# Designing a minibinder for an HPr domain-containing protein

The target was a bacterial HPr domain-containing protein.

Target sequence: MSAAPTVEKQFTVRSELGLHARPAGRLASIAGRFECEITLGRGDEWVSGSSVLSILCLAAIQGTTLRVRAIGADAEQAVMELGALIESEDDEANSGSA

Starting minibinder: SIENYSVEELRKATAELVREAEGVEPGHSEIFEEALMEMDIEEFREFLEDYIELIERKAKKAKSEEDREMFERIIEILREILEVVQ

Every structure, contact and ranking described here was predicted by computer, and none was measured.

## Binder helix 3 and the target's helical face

The first mutant, D50->E, ranked far lower than the starting design, which served as the reference. In binder helix 3, D50 had rested against target S29 and shared a hydrogen bond with it involving the backbone. E50 only grazed target G25, R26 and S29. Glutamate has the same charge as aspartate but is one methylene longer, so the problem was probably fit.

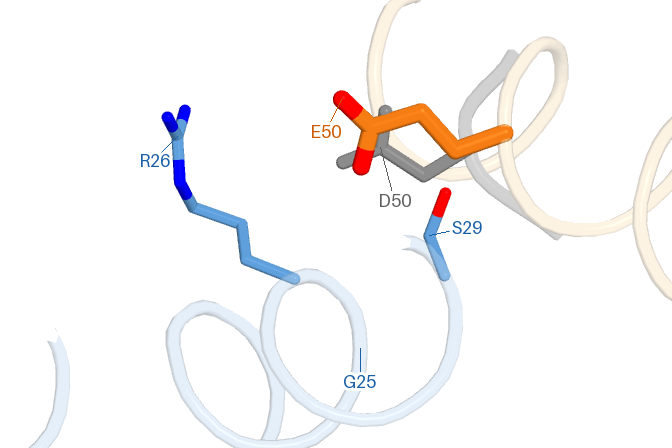
D50->E beside target G25, R26 and S29, with the old side chain in gray, the new one in orange and the target's residues in blue. These views use one predicted model apiece and draw its polar contacts as dashes; a bond that most other predictions lack is treated as absent in the text.

One helical turn along, E53->Y also ranked far lower. Binder E53 had formed a salt bridge with target R33, whereas tyrosine merely lay against it. An aromatic ring can stack on arginine, but here that seemed a poor substitute for an opposite charge.

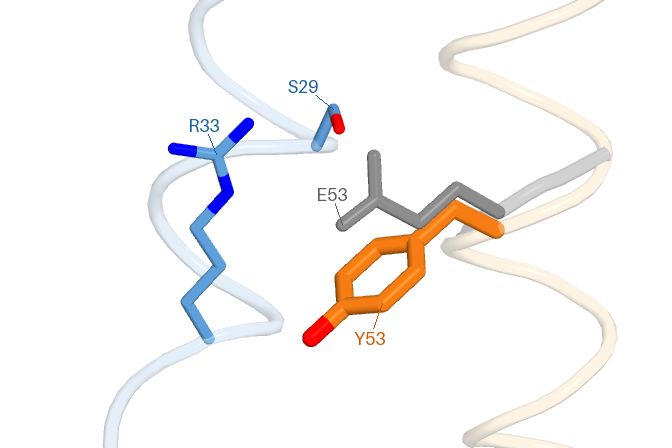
E53->Y with target S29 and R33.

## Around target A21 and R22

The replacement A35->I, in binder helix 2, put the mutant far below the reference. Alanine had been just within reach of target A21. With isoleucine, no reliable binding arrangement was predicted, leaving no contacts to compare. A side chain that branches so near the backbone may have been hard to accommodate.

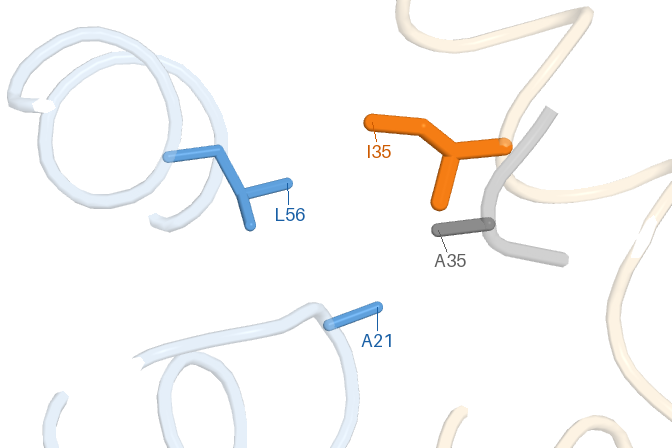
A35->I with target A21 and L56.

E43->D together with E46->V ranked higher, and this mutant became the reference. Both helix 3 glutamates had made salt bridges with target R22. The shorter D43 kept its bridge, while V46 offered only nonpolar contact with the arginine. Elsewhere, binder F47 reached target V52 and binder D50 reached target R26, although binder F32 lost touch with target A21. R22 apparently did not need both acids, but the gain could not be assigned to either replacement.

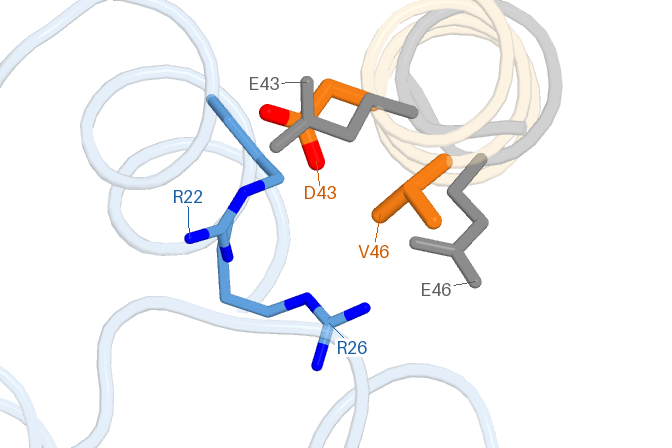
E43->D and E46->V with target R22 and R26.

## The flanks and centre of the interface

A mutant combining E22->D with D43->E ranked far lower. In binder helix 1, E22 had hydrogen-bonded to target S51 and to the backbone of target V52 and L53, an arrangement well suited to a carboxylate accepting bonds from hydroxyl and amide groups. D22 kept these bonds, and E43 kept the salt bridge with target R22. The contacts therefore did not explain the drop.

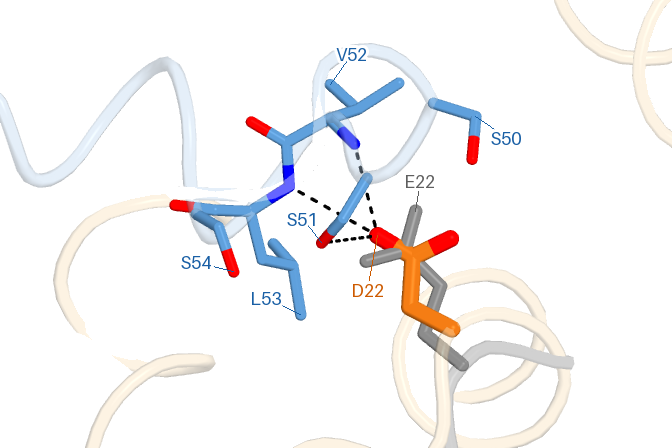
E22->D with target S50, S51, V52, L53 and S54.

Pairing R57->Y with K61->P, farther along helix 3, likewise gave a far lower rank. Binder R57 had lain against target G32 and R33, and tyrosine kept those contacts while removing a positive charge from beside R33. Binder K61 had only brushed target G32 and F34, and proline made no lasting contact. Proline lacks the amide hydrogen needed within a helix and may have disturbed it, although the tyrosine could also have been responsible.

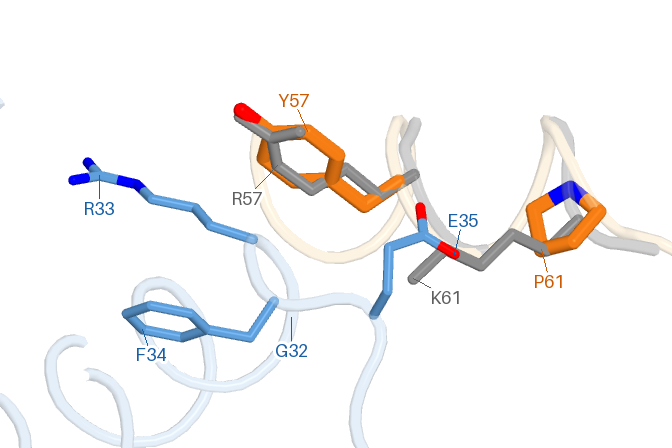
R57->Y and K61->P with target G32, R33, F34 and E35.

With E22->D and Y51->H, the design fell far below the reference. No trustworthy complex emerged, so neither the hydrogen bonds of binder E22 nor the contact of binder Y51 with target V52 could be followed. Histidine offers a valine less nonpolar surface than tyrosine does, and aspartate has less reach than glutamate. Either could have mattered.

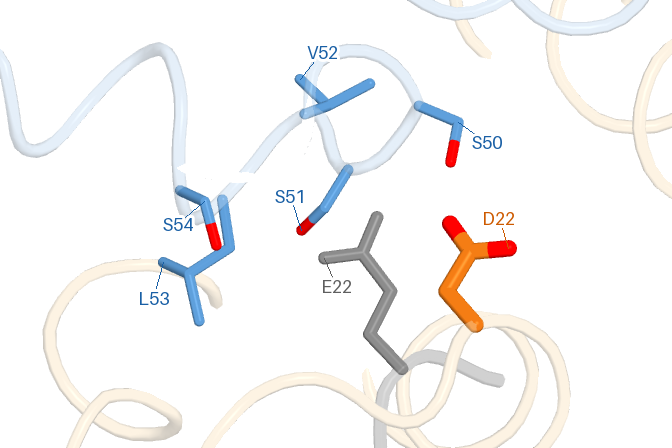
E22->D with target S50, S51, V52, L53 and S54.

The combination of D50->E and L54->Q ranked far lower too. In the reference, binder D50 contacted target S29 and formed a salt bridge with target R26, while binder L54 sat against target A28 and S29. The mutant's placement on the target was uncertain. D50->E had already been costly alone, so this result said little about the glutamine.

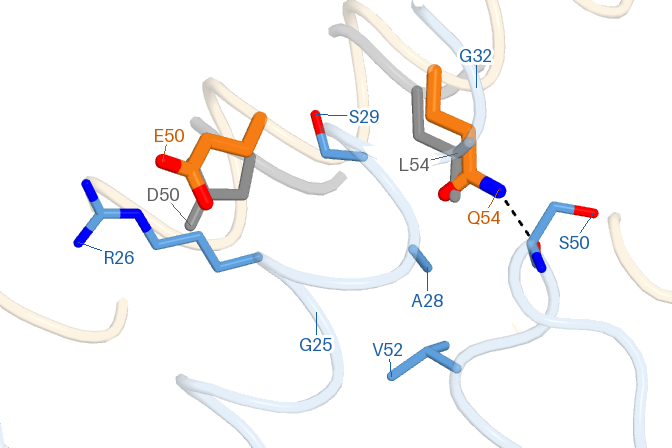
L54->Q and D50->E with target G25, R26, A28, S29, G32, S50 and V52.

## The surface around target V52 and L53

F32->L with V46->D ranked higher and was carried forward as the new reference. In binder helix 2, L32 touched target L53 and L56 just as phenylalanine had, so an aliphatic side chain seemed sufficient for these leucines. D46 stayed against target R22 and added a salt bridge that valine could not make. Binder E22 also regained contact with target V52. Better nonpolar fit and the restored charge pair were both plausible causes, and neither was tested alone.

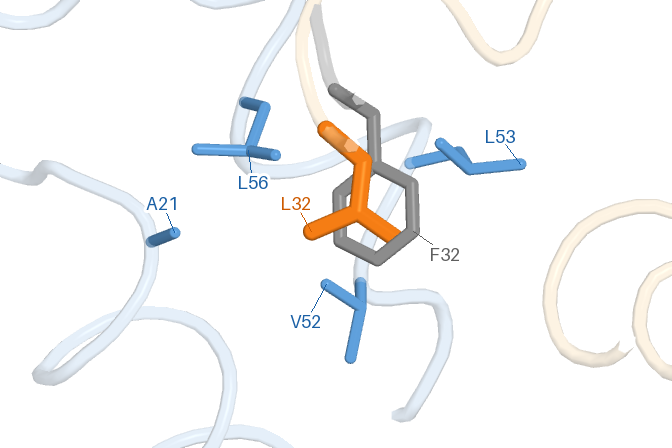
F32->L with target A21, V52, L53 and L56.

The mutant carrying F47->Y and K61->M ranked far lower. Binder F47 had covered target G25 and V52, and tyrosine kept both and added target A21. M61 had no persistent contact, where lysine had made only slight ones. However, binder D50 lost its hold on target S29, and binder L54 came away from target S50. The added hydroxyl may have shifted helix 3, though an effect of the methionine could not be excluded.

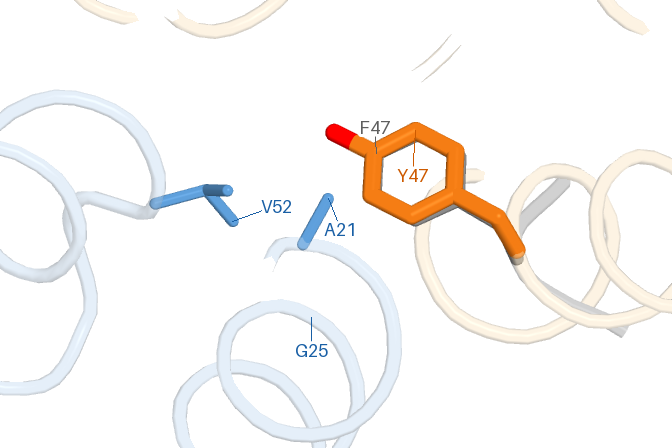
F47->Y with target A21, G25 and V52.

On its own, L54->Q placed the design far lower than the reference. Binder L54 had fitted against target A28, S29 and S50. Glutamine kept the A28 contact and hydrogen-bonded to the backbone of S50, but binder K58 lost its own bond to that backbone. Binder R57 also stopped touching target G32, and binder D50 no longer lay against target R26. Leucine's nonpolar bulk apparently seated the helix on these small residues in a way that a new hydrogen bond could not replace.

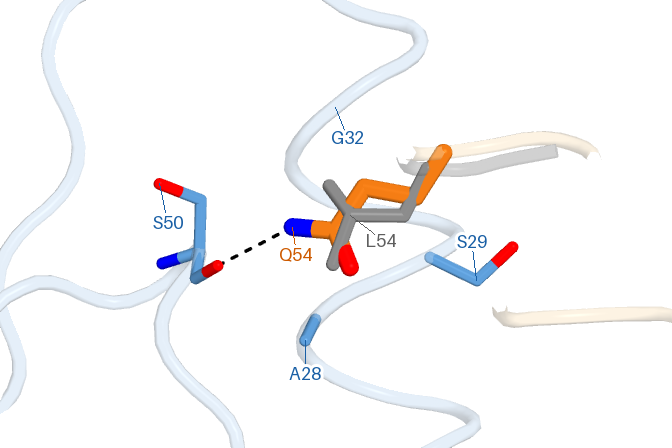
L54->Q with target A28, S29, G32 and S50.

A far lower rank also followed F47->I with D50->E. The binder was predicted to sit differently, with I47 against target V52 and L53 instead of G25 and V52. Binder D50 had bridged to target R22 and R26 and bonded to S29, but E50 found no stable partner. This agreed with the earlier glutamate mutants at position 50 and left the isoleucine's role unresolved.

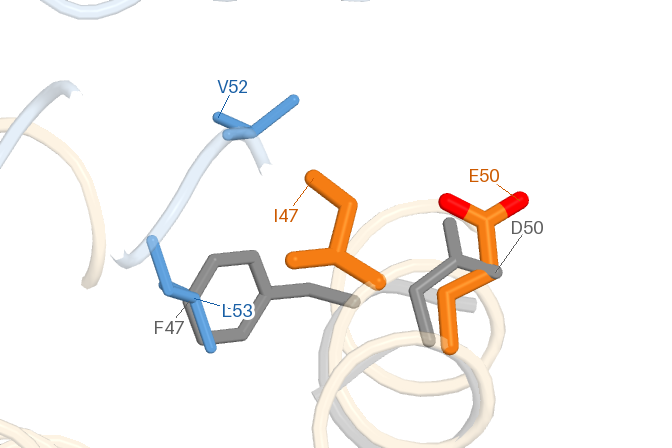
F47->I and D50->E with target V52 and L53, the old binder superimposed on the new pose.

## Polar contacts around the rim

Making both E22->A and D46->L sent the design far down the ranking. Alanine could not reproduce the hydrogen bonds from binder E22 to target S51, V52 and L53, nor could leucine form a salt bridge with target R22. The prediction settled on no dependable complex. Since an earlier reference had tolerated valine at position 46, the loss of E22 was the likelier cause.

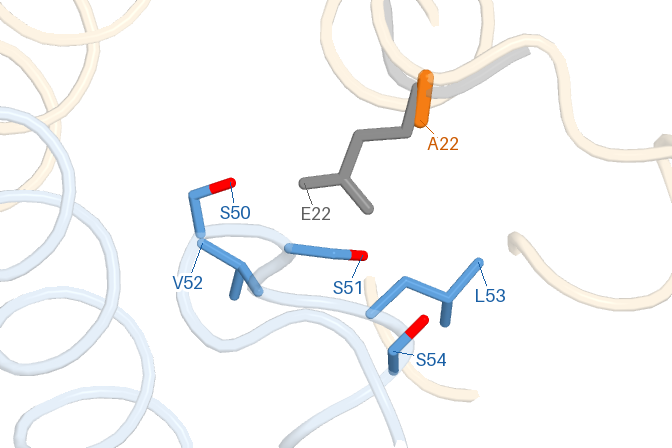
E22->A with target S50, S51, V52, L53 and S54.

The single replacement A35->Q ranked higher, making this mutant the reference. Where alanine had scarcely reached target A21, glutamine lay against target H20 and A21 and hydrogen-bonded to the A21 backbone. Binder F47 gained contact with A21 as well. Unlike the isoleucine tried earlier, glutamine is slender near the backbone and ends in a polar amide, which probably let it reach the target without crowding.

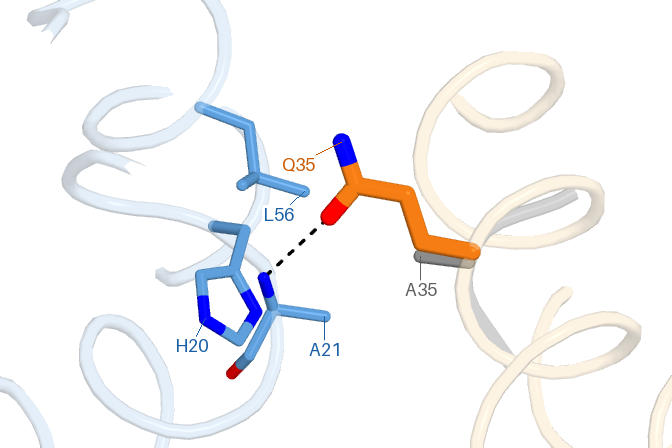
A35->Q with target H20, A21 and L56.

V24->E with E53->D ranked about level with the reference, which was retained. In the binder loop after helix 1, E24 touched target L53 as valine had, presumably through its methylene groups. D53 preserved the glutamate's hydrogen bond to target S29 and salt bridge with target R33. Set beside the tyrosine mutant, this suggested that charge mattered more than length at position 53.

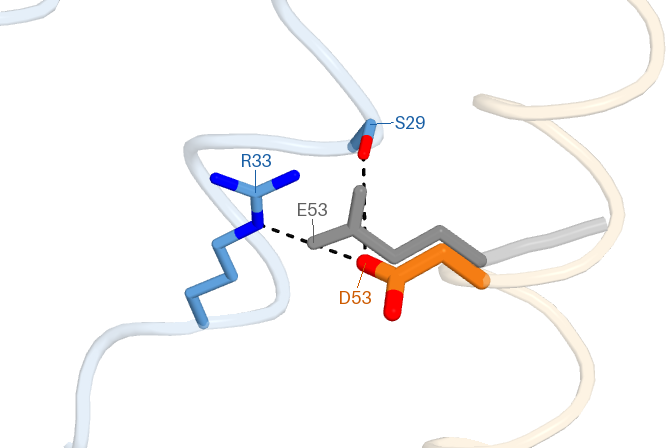
E53->D with target S29 and R33.

V24->K with D43->E left the rank essentially unchanged, and the reference again stayed. Binder K24 kept the contact with target L53 and added a hydrogen bond to target S54. E43 lost the salt bridge and only skimmed target R22, while binder F47 lost target A21. These effects may have cancelled. The tolerance of D43->E here also pointed toward E22->D as the cause of their earlier joint drop, although the reference had changed since then.

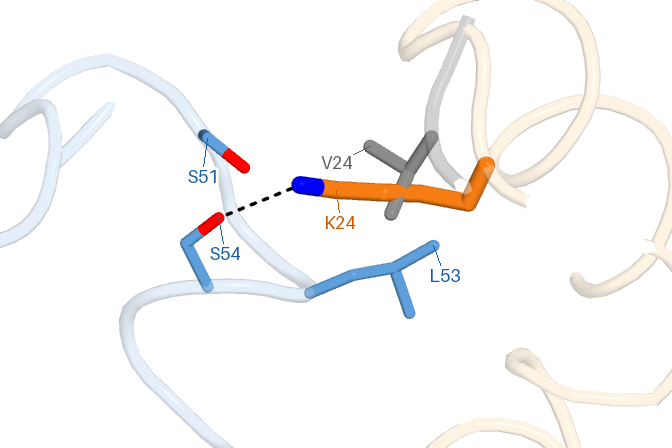
V24->K with target S51, L53 and S54.

## What this target wants from a binder

The best design was the mutant that introduced A35->Q. Relative to the start it carried F32->L, A35->Q, E43->D and E46->D. It ranked far higher than the starting design, and its interface was predicted with confidence.

Final sequence: SIENYSVEELRKATAELVREAEGVEPGHSEILEEQLMEMDIEDFRDFLEDYIELIERKAKKAKSEEDREMFERIIEILREILEVVQ

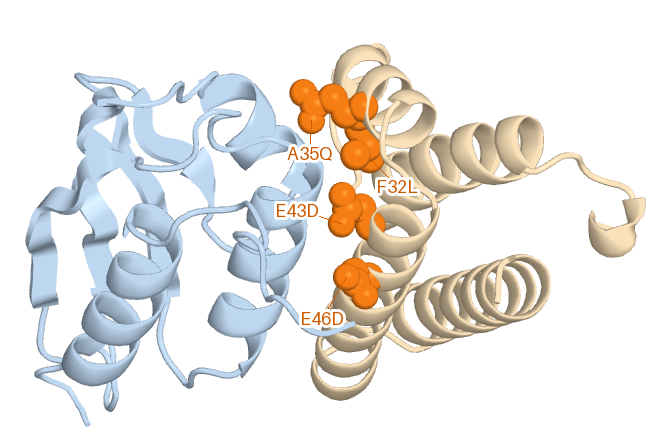
The final complex, with the target in pale blue, the binder in pale orange and side chains that differ from the start as orange spheres.

The predictions favored a nonpolar centre. Binder V18, L32, F47 and Y51 covered the patch formed by target V52, L53 and L56, with F47 extending to target A21 and G25. Binder position 54 called for a nonpolar side chain such as leucine against target A28, S29 and S50.

Around that centre, they favored acids facing the target's arginines: binder D43 at R22, D50 at R26, and either glutamate or aspartate at position 53 for R33. Aspartate at binder position 46 was retained, but its bridge to R22 was not evident in the final complex. The target's backbone offered further anchors, used by binder Q35 at A21, E22 at V52 and L53, and K58 at S50. Binder position 24 was permissive, keeping contact with target L53 as valine, glutamate or lysine.

The clearest replacements to avoid were D50->E, E53->Y, L54->Q and A35->I, each of which ranked far lower alone. Changes to binder E22, F47, Y51, R57 and K61 were disfavored only in combinations, so their individual costs remained uncertain. Overall, the predictions favored side chains matched to their sites in length and shape as well as in charge.